Biochemist: The site on this DUF2635 domain-containing protein from Sphingomonadaceae mixes aspartates and basic side chains with aromatic and aliphatic ones, across a helix, strands and loops. A nanobody has to cover the greasy parts without stranding polar groups that were comfortable in water.

The target sequence is: MSKTRPAYIVRNFKDAGTEQRFSKGEVKPIAVGQFDDWKLAGLVREPNADELKAARLENSAEAKPA

The starting nanobody is: DVQLVESGGGLVQPGGSLRLSCAASESIAHVRVMAWYRQGPGEQRELVAVITSSGQRVYADSVKGRFTISRDNAKNMVYLLMSNLRPEDTAVYYCNRENRPPWGQGTQVTVSS

Predicted structure:
């Protein structure tokens, strides 16, 4: 299972390889290598504290592997 | 800095096709992200398509299924194949690396109805 990081979606876009759509304003887990590339492209950024807090409300329902 | 020169724009009818080219002054083999942007009159520059060094491609919803980005590292070229063009695609198109200056002059695409 690849590692992920929370990402704030900066604009609407679609990943051609997975057909997954991303909507501006969402906070979603993104694979760490993909996050780095998408941040450089201006598609995502790190969520701020408030954004991360909202996303972390879902953390208690999912165990992350170490 | 890498200089980027866009070309291949022009006047085309709705439904037509164009291929834009982006020539880099230096190797782009190590550049993780290349992208096309466009800017219409009085508008902000918007992302159109992204290609990563691993070949991952991402597209804006507005161009879904109509545009294809590619890169040729051996020729230091990035391309945007545009098909089924619409009047709303009219803009100056810019190639850029990693969403940062410097920006080129761009190439004008005009889709006339």
């Amino acid at each position: 299972m690849s590692k992920t990081r929370p990402a704030y979606i900066v604009r609407n876009f679609k990943d051609a390889g997975t057909e997954q759509r991303f909507s501006k304003g969402e906070v979603k887990p993104i694979a760490v290598g993909q996050f780095d590339d998408w941040k450089l492209a201006g598609l995502v950024r790190e969520p701020n504290a408030d954004e991360l807090k909202a996303a972390r409300l879902e953390n208690s329902a999912e165990a992350k592997p170490a | 800095d890498v200089q980027l020169v866009e070309s291949g724009g022009g006047l085309v009818q709705p439904g037509g096709s164009l291929r834009l080219s982006c020539a880099a002054s230096e190797s782009i083999a190590h550049v993780r992200v290349m992208a096309w942007y466009r800017q219409g009159p009085g508008e902000q520059r918007e992302l159109v398509a992204v290609i990563t060094s691993s070949g991952q491609r991402v597209y804006a919803d507005s161009v879904k299924g109509r545009f294809t980005i590619s890169r040729d590292n051996a020729k230091n070229m990035v391309y945007l194949l545009m098909s089924n063009l619409r009047p709303e695609d009219t803009a100056v198109y810019y190639c850029n690396r990693e969403n940062r200056p410097p920006w080129g002059q761009g190439t004008q695409v005009t889709v006339s109805s």

How much do we know about the way they meet?

Structural biologist: All structures and changes in binding here are computed, and none is confirmed by measurement. Numbering runs sequentially along each chain, without an antibody scheme. In the starting model, the nanobody's CDR1 lies against the target helix bearing Asp37, Leu40 and Ala41, while CDR2 reaches from that helix to target residues 13 to 16. Each step is compared with the working design, the best so far.

Biochemist: The first step changes binder Val50 to Ser and Tyr59 to Gly, both in CDR2. What do they touch?

Structural biologist: Val50 packs against target Ala41. Tyr59 makes a backbone hydrogen bond with target Lys14 and rests on Ala16. The variant scores far below the starting design, with no reliable pose. Lost nonpolar contact and a looser backbone are both plausible causes, but the pair cannot be separated.

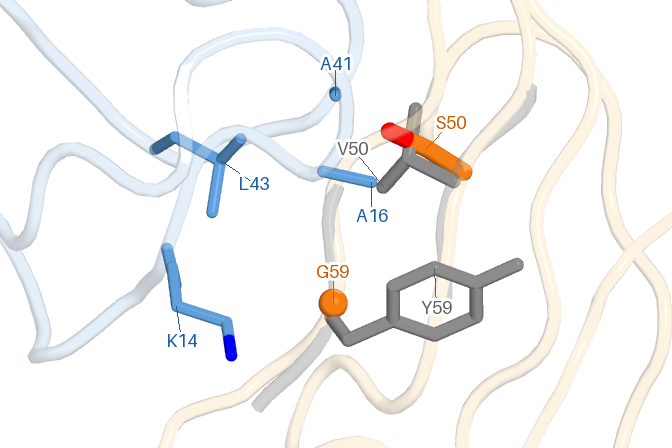
Binder Val50 to Ser and Tyr59 to Gly near target Lys14, Ala16, Ala41 and Leu43, with old side chains gray, new ones orange and target residues blue. Only one of the repeated predictions is pictured each time, with dashes for its possible hydrogen bonds; the text counts only contacts that most of the models share.

Biochemist: What about Arg32 to Phe with Val58 to Ile?

Structural biologist: Arg32, in CDR1, forms a salt bridge with target Asp37 and lies against Leu40. Val58, in CDR2, nestles among target Phe13, Trp38 and Leu43. Predicted binding is sharply reduced, and the complex cannot be placed with confidence. Phenylalanine cannot form the salt bridge and isoleucine may crowd its neighbours, so either could contribute.

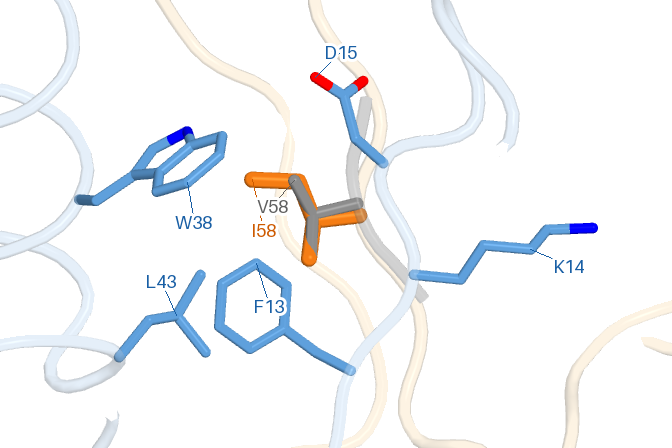
Binder Val58 to Ile beside target Phe13, Trp38 and Leu43.

Biochemist: And Arg32 to His with Glu98 to Phe?

Structural biologist: Arg32 holds that same salt bridge, while Glu98, in CDR3, only grazes target Leu40. The modelled interface deteriorates badly, leaving no trustworthy pose. Histidine is shorter than arginine and mostly neutral, so probably a poor partner for aspartate, though the phenylalanine may share the blame.

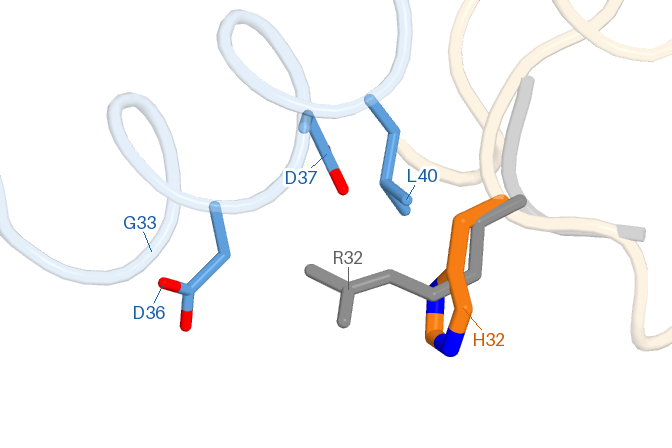
Binder Arg32 to His near target Asp36, Asp37 and Leu40.

Biochemist: Next come two tyrosines, Arg32 to Tyr and Gln56 to Tyr.

Structural biologist: Arg32 pairs with target Asp37, and Gln56, in CDR2, hydrogen-bonds to target Asp15 and Trp38 while packing against Gln34 and Trp38. Together the substitutions are predicted to diminish binding greatly. No dependable pose emerges, but replacing two sets of polar contacts with bulky rings may be too disruptive.

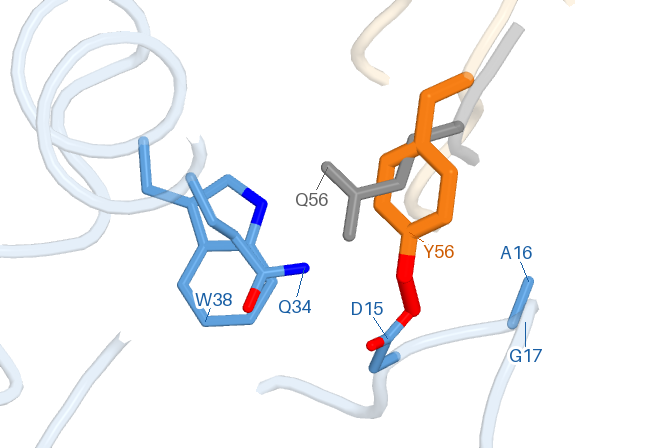
Binder Gln56 to Tyr near target Asp15, Gln34 and Trp38.

Biochemist: Suppose Arg32 to His comes with Val33 to Gly instead.

Structural biologist: Val33 sits beside the arginine in CDR1, covering target Asp37, Leu40 and Ala41. This variant falls far below the working design and has no convincing pose. Both residues face the target helix, so the pair presumably weakens that whole contact.

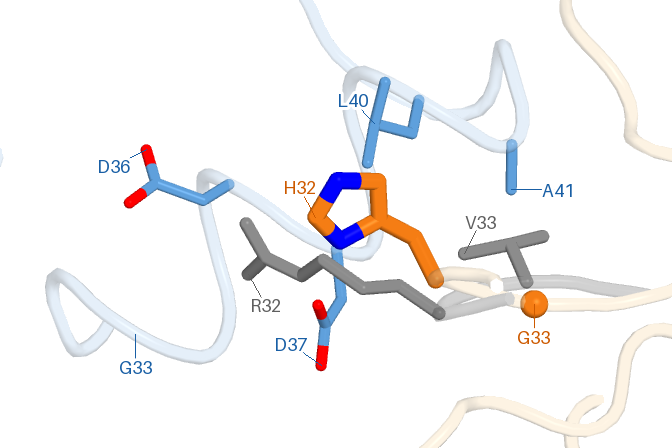
Binder Arg32 to His and Val33 to Gly, laid onto the earlier design's pose, near target Asp37, Leu40 and Ala41.

Biochemist: What does Arg32 to Trp do alone?

Structural biologist: It replaces the side chain that meets target Asp37 and Leu40, and predicted binding is severely reduced, again without a credible pose. This time the loss belongs to position 32. I infer that a large ring cannot stand in for a long, flexible, positively charged side chain beside the aspartate.

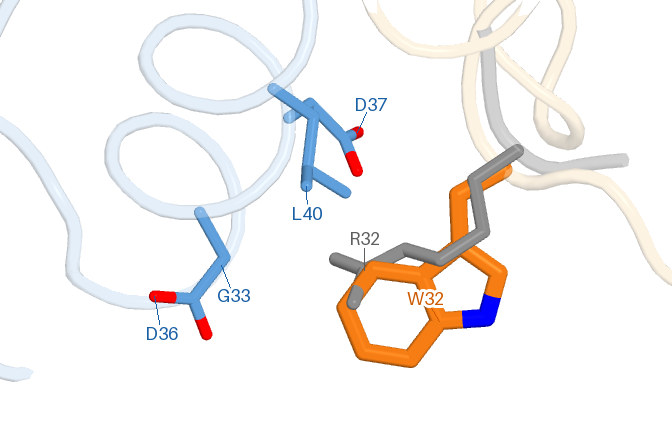
Binder Arg32 to Trp near target Asp36, Asp37 and Leu40.

Biochemist: Then Gln56 to Asn, one methylene shorter?

Structural biologist: The glutamine bonds to target Asp15 and Trp38 and leans on Gln34 and Trp38. With asparagine, predicted binding is improved, and this becomes the working design. Both hydrogen bonds survive, although the packing drops away in this model. A shorter amide may make the same bonds with less flexibility to give up.

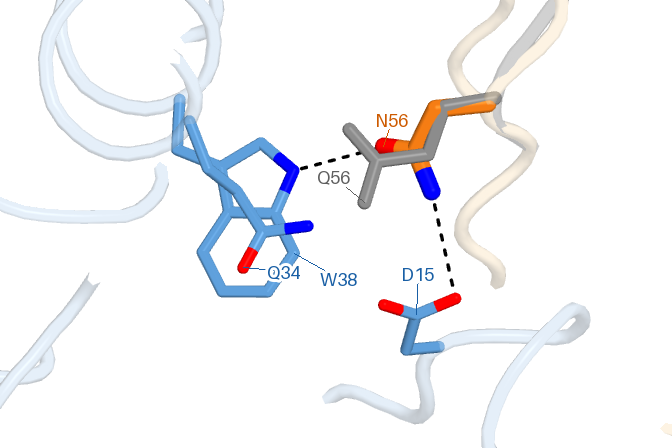
Binder Gln56 to Asn near target Asp15, Gln34 and Trp38.

Biochemist: How about Arg57 to Lys with Val58 to Ser?

Structural biologist: Arg57, also in CDR2, bonds backbone to backbone with target Ala16, and Val58 contacts the target's Phe13, Trp38 and Leu43 cluster. The pair scores below the working design. Lysine keeps the backbone bond, whereas serine only brushes the cluster and target residues 14 to 16. Lost hydrophobic packing is the likelier cause, though it is not isolated here.

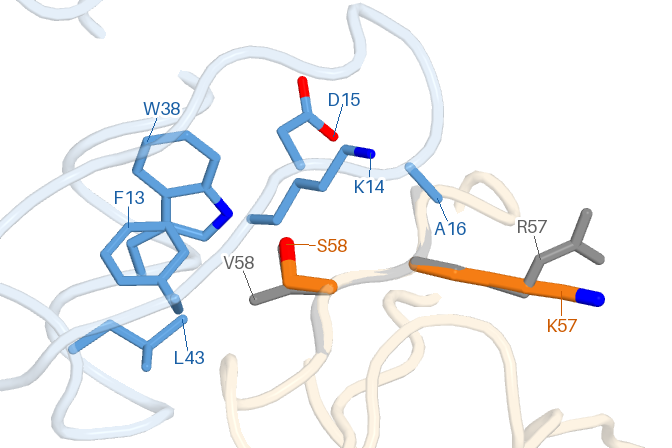
Binder Arg57 to Lys and Val58 to Ser near target Phe13, Ala16, Trp38 and Leu43.

Biochemist: Now Arg32 to Glu with Tyr59 to Trp.

Structural biologist: The arginine serves target Asp37, and the tyrosine meets target Lys14 and Ala16. This step is predicted to diminish binding drastically, and no pose is reliable. A carboxylate near target Asp36 and Asp37 should be repelled, while the tryptophan's share is unknown.

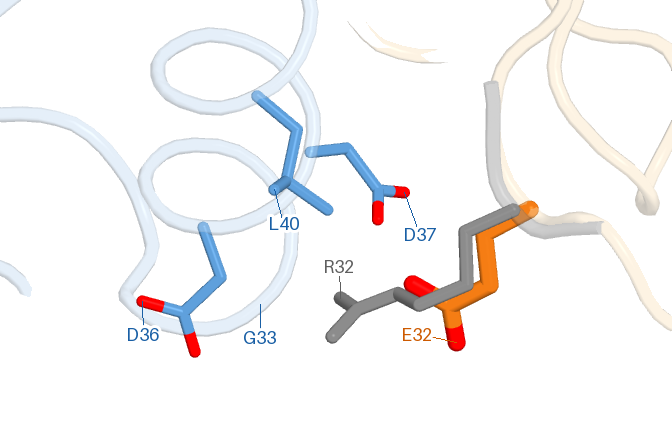
Binder Arg32 to Glu, laid onto the earlier design's pose, near target Asp36, Asp37 and Leu40.

Biochemist: What happens with Thr52 to Glu?

Structural biologist: Thr52, in CDR2, packs against target Asp37. The modelled interface deteriorates. Glutamate keeps that packing and hydrogen-bonds to target Trp38, and binder Glu98 settles against target Leu40. However, the new negative charge sits close to Asp37, and binder Asn56 loses its own bond to Trp38. Repulsion and competition probably outweigh the gains.

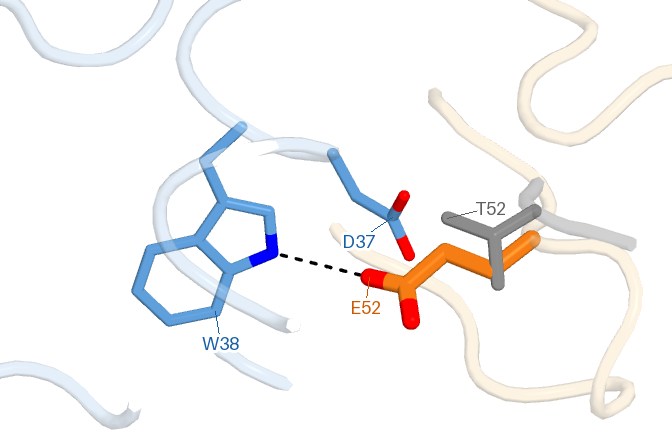
Binder Thr52 to Glu beside target Asp37 and Trp38.

Biochemist: And Ser54 to Arg with Tyr59 to Gln?

Structural biologist: Ser54, in CDR2, scarcely reaches target Asp37. Tyr59 has its backbone bond to target Lys14 and its contact with Ala16. Here predicted binding is improved, so both substitutions enter the working design. Arg54 still only skims Asp37, and Gln59 keeps the backbone bond without the Ala16 packing. Binder Asp61, in the framework, gains a backbone bond with target Asn12, and Glu98 packs against target Leu40. Extra positive charge near the acidic helix or better seating may help, but neither substitution can claim the credit alone.

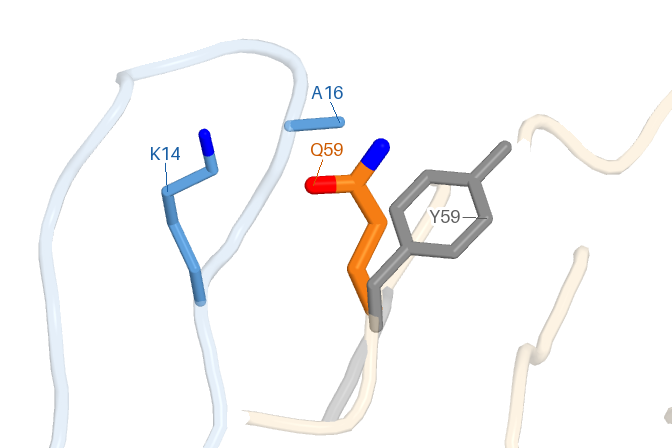
Binder Tyr59 to Gln near target Lys14 and Ala16.

Biochemist: How does Thr52 to Glu fare with Arg54 now nearby?

Structural biologist: The threonine still lies against target Asp37, and the variant scores below the working design. Glutamate hydrogen-bonds to target Gln34 and Trp38, and Arg54 forms a salt bridge with Asp37. Yet the like charges remain close, and binder Asn56 loses its bonds to both target Asp15 and Trp38. The new bonds apparently do not repay those costs.

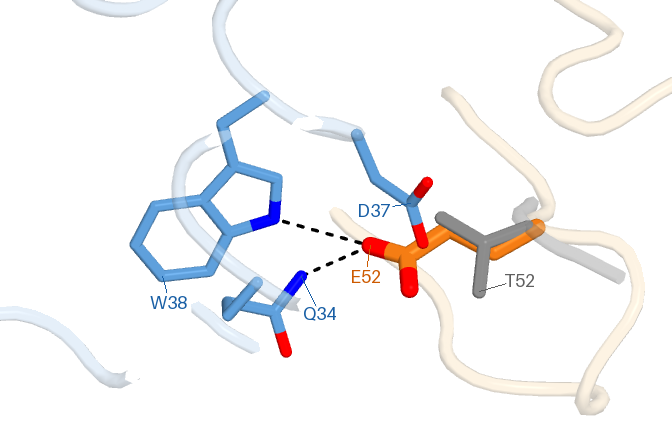
Binder Thr52 to Glu near target Gln34, Asp37 and Trp38.

Biochemist: What about Val58 to Ala by itself?

Structural biologist: Valine touches target Phe13, Trp38 and Leu43, and trimming it is predicted to diminish binding. Alanine packs only against Phe13, and binder Asn56 loses both hydrogen bonds. That suggests the valine both fills this hydrophobic patch and helps position the nearby part of CDR2.

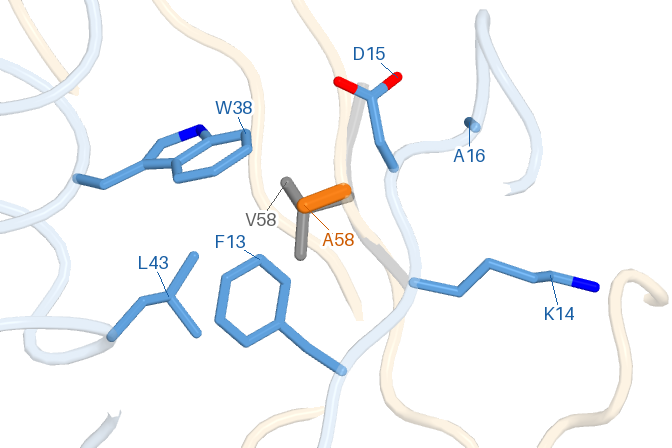
Binder Val58 to Ala beside target Phe13, Trp38 and Leu43.

Biochemist: Over in CDR3, what does Glu98 to Asn do?

Structural biologist: Glu98 by now rests against target Leu40. The modelled interface improves, and the substitution is carried forward. Asn98 keeps the contact, while its neighbour Asn99 gains a hydrogen bond to the backbone of target Leu40 and packs against Ala41. A shorter, neutral residue may let CDR3 settle closer to the end of this acidic helix.

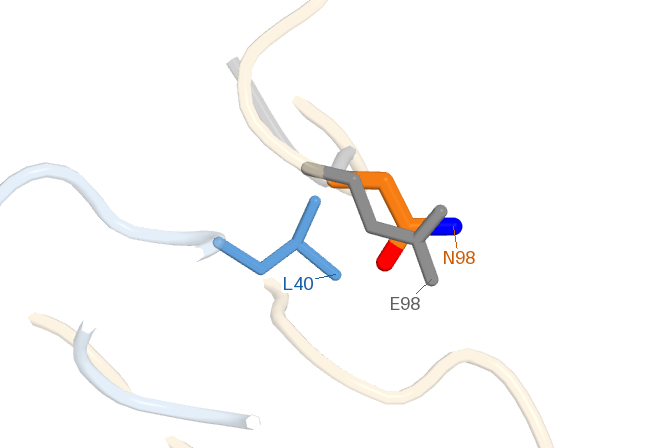
Binder Glu98 to Asn beside target Leu40.

Biochemist: Take Val50 to Tyr next.

Structural biologist: Val50 sits against target Ala41. The tyrosine variant scores far below the working design, with no believable pose. The ring probably has no room where the two proteins approach so closely. The earlier serine, though part of a pair, is also consistent with a preference for a compact nonpolar residue.

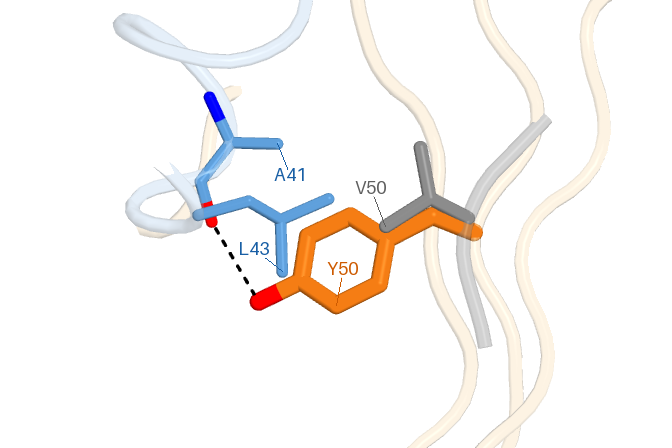
Binder Val50 to Tyr near target Ala41 and Leu43.

Biochemist: And the same ring two positions along, Thr52 to Tyr?

Structural biologist: Threonine's contact is with target Asp37. Predicted binding is greatly reduced, and no pose can be trusted. Taken with the glutamate results, this suggests that longer side chains fit poorly against the helix here.

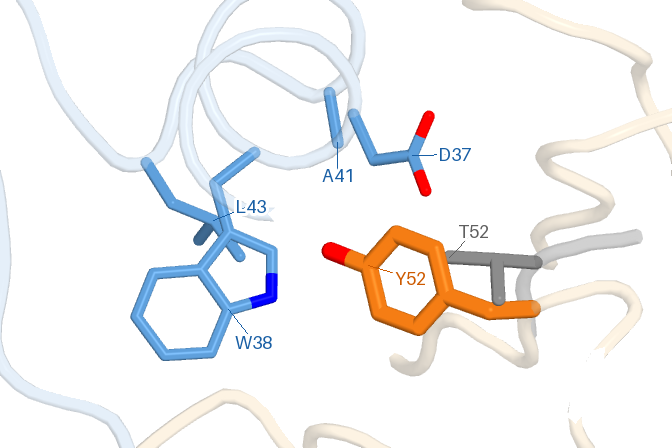
Binder Thr52 to Tyr near target Asp37, Trp38, Ala41 and Leu43.

Biochemist: What about Arg32 to Gly with Gln59 to Leu?

Structural biologist: In the working design, Arg32 bridges to target Asp37 and packs against Asp36 and Leu40. Gln59 now has a second hydrogen bond to target Lys14, besides the backbone one, and touches Ala16. The modelled interface deteriorates. Glycine makes no stable contact, and leucine keeps only the backbone bond. Binder Asp61 and Asn99 lose their bonds to the target backbone. Framework Leu47 gains contact with target Arg11, and binder Lys64 meets target Lys14 but approaches the like-charged Arg21. Lost polar contacts probably dominate, and either substitution could be responsible.

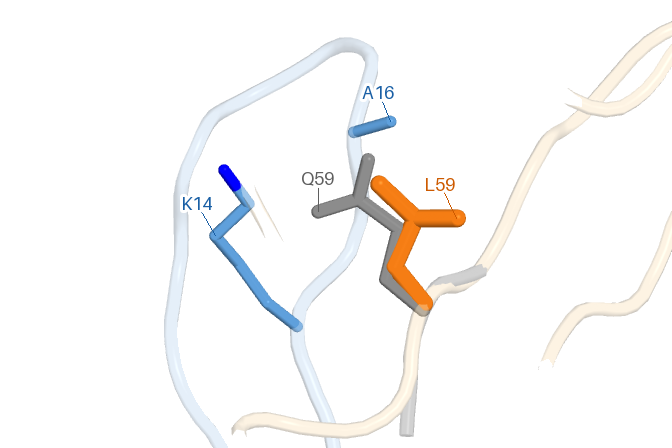
Binder Gln59 to Leu near target Lys14 and Ala16.

Biochemist: How does Val58 to Gln compare?

Structural biologist: The valine occupies the patch of target Phe13, Trp38 and Leu43. Glutamine is predicted to diminish binding steeply. It still packs against all three and hydrogen-bonds to target Asp15 and Trp38, while Gln59 gains packing on target Lys14. But binder Asn56 loses its bonds to those same two partners. Burying an amide and displacing Asn56 may both be costly, although the contacts alone do not explain so large a drop.

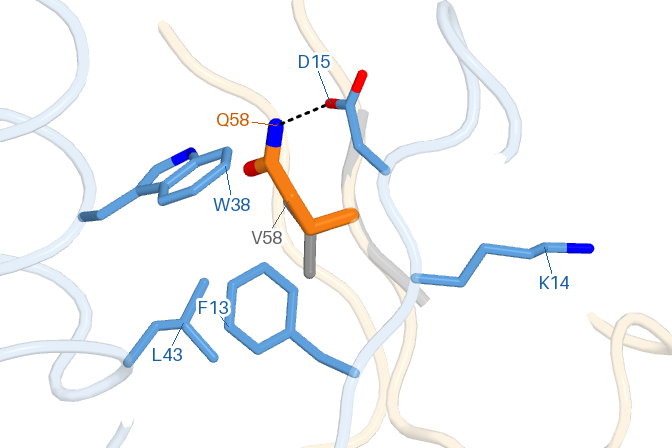
Binder Val58 to Gln near target Phe13, Asp15, Trp38 and Leu43.

Biochemist: And Arg32 to Lys with Thr52 to Ile?

Structural biologist: Both original residues meet target Asp37, and the arginine also touches Asp36 and Leu40. Predicted binding is reduced. Lysine retains only the Leu40 contact, while isoleucine still packs against Asp37. Binder Leu47 picks up target Arg11, but Val33 loses its contact with target Asp37 and Asn99 its bond to target Leu40. Positive charge alone seems insufficient to keep the salt bridge, though the bulkier isoleucine may also interfere.

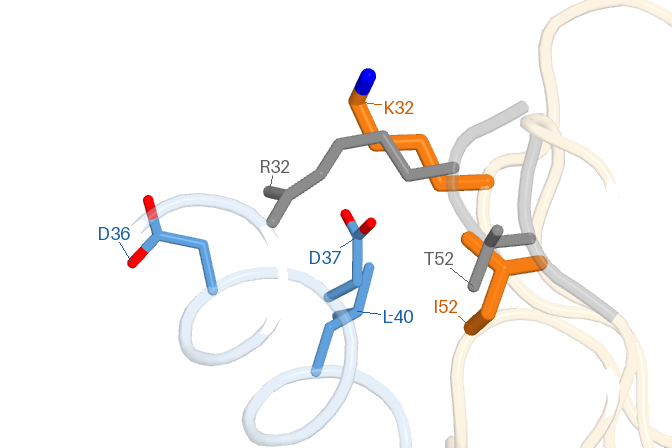
Binder Arg32 to Lys and Thr52 to Ile near target Asp36, Asp37 and Leu40.

Biochemist: Which design comes out best overall?

Structural biologist: The one carrying Ser54 to Arg, Gln56 to Asn, Tyr59 to Gln and Glu98 to Asn. It scores far above the start, with a moderately confident predicted interface.

Its sequence is: DVQLVESGGGLVQPGGSLRLSCAASESIAHVRVMAWYRQGPGEQRELVAVITSRGNRVQADSVKGRFTISRDNAKNMVYLLMSNLRPEDTAVYYCNRNNRPPWGQGTQVTVSS

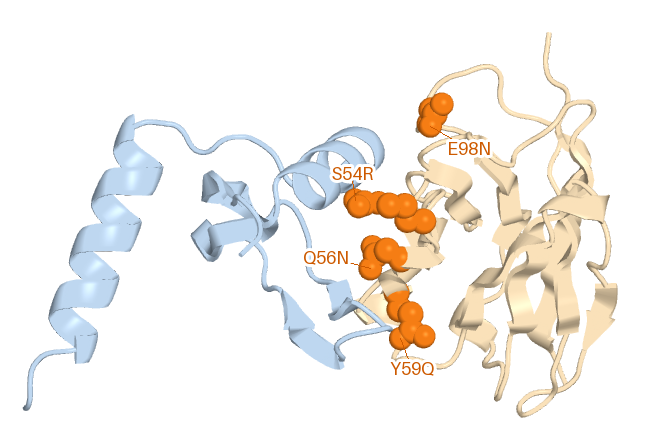
The whole final complex, with the target pale blue, the binder pale orange and side chains that differ from the start shown as orange spheres.

Biochemist: So what does this target want from a binder?

Structural biologist: Along the target helix, the predictions favor arginine at binder position 32 to pair with Asp37, with compact Val33, Val50 and Thr52 against Asp37, Leu40 and Ala41. They favor valine at 58 for the target's Phe13, Trp38 and Leu43 patch, and a short amide at 56 for Asp15 and Trp38. A neutral asparagine at 98 accompanies the bond from Asn99 to the target's Leu40 backbone.

Binder positions 57, 59 and 61 hold target Ala16, Lys14 and Asn12 through backbone bonds, with Asp61 also bridging to target Arg21. Arg54 and Gln59 are supported only as a pair. The predictions argue against large rings at 32, 50 and 52, against negative charge beside target Asp37, and against a smaller or polar residue at 58. They also disfavor new hydrogen bonds that take over the partners of binder Asn56.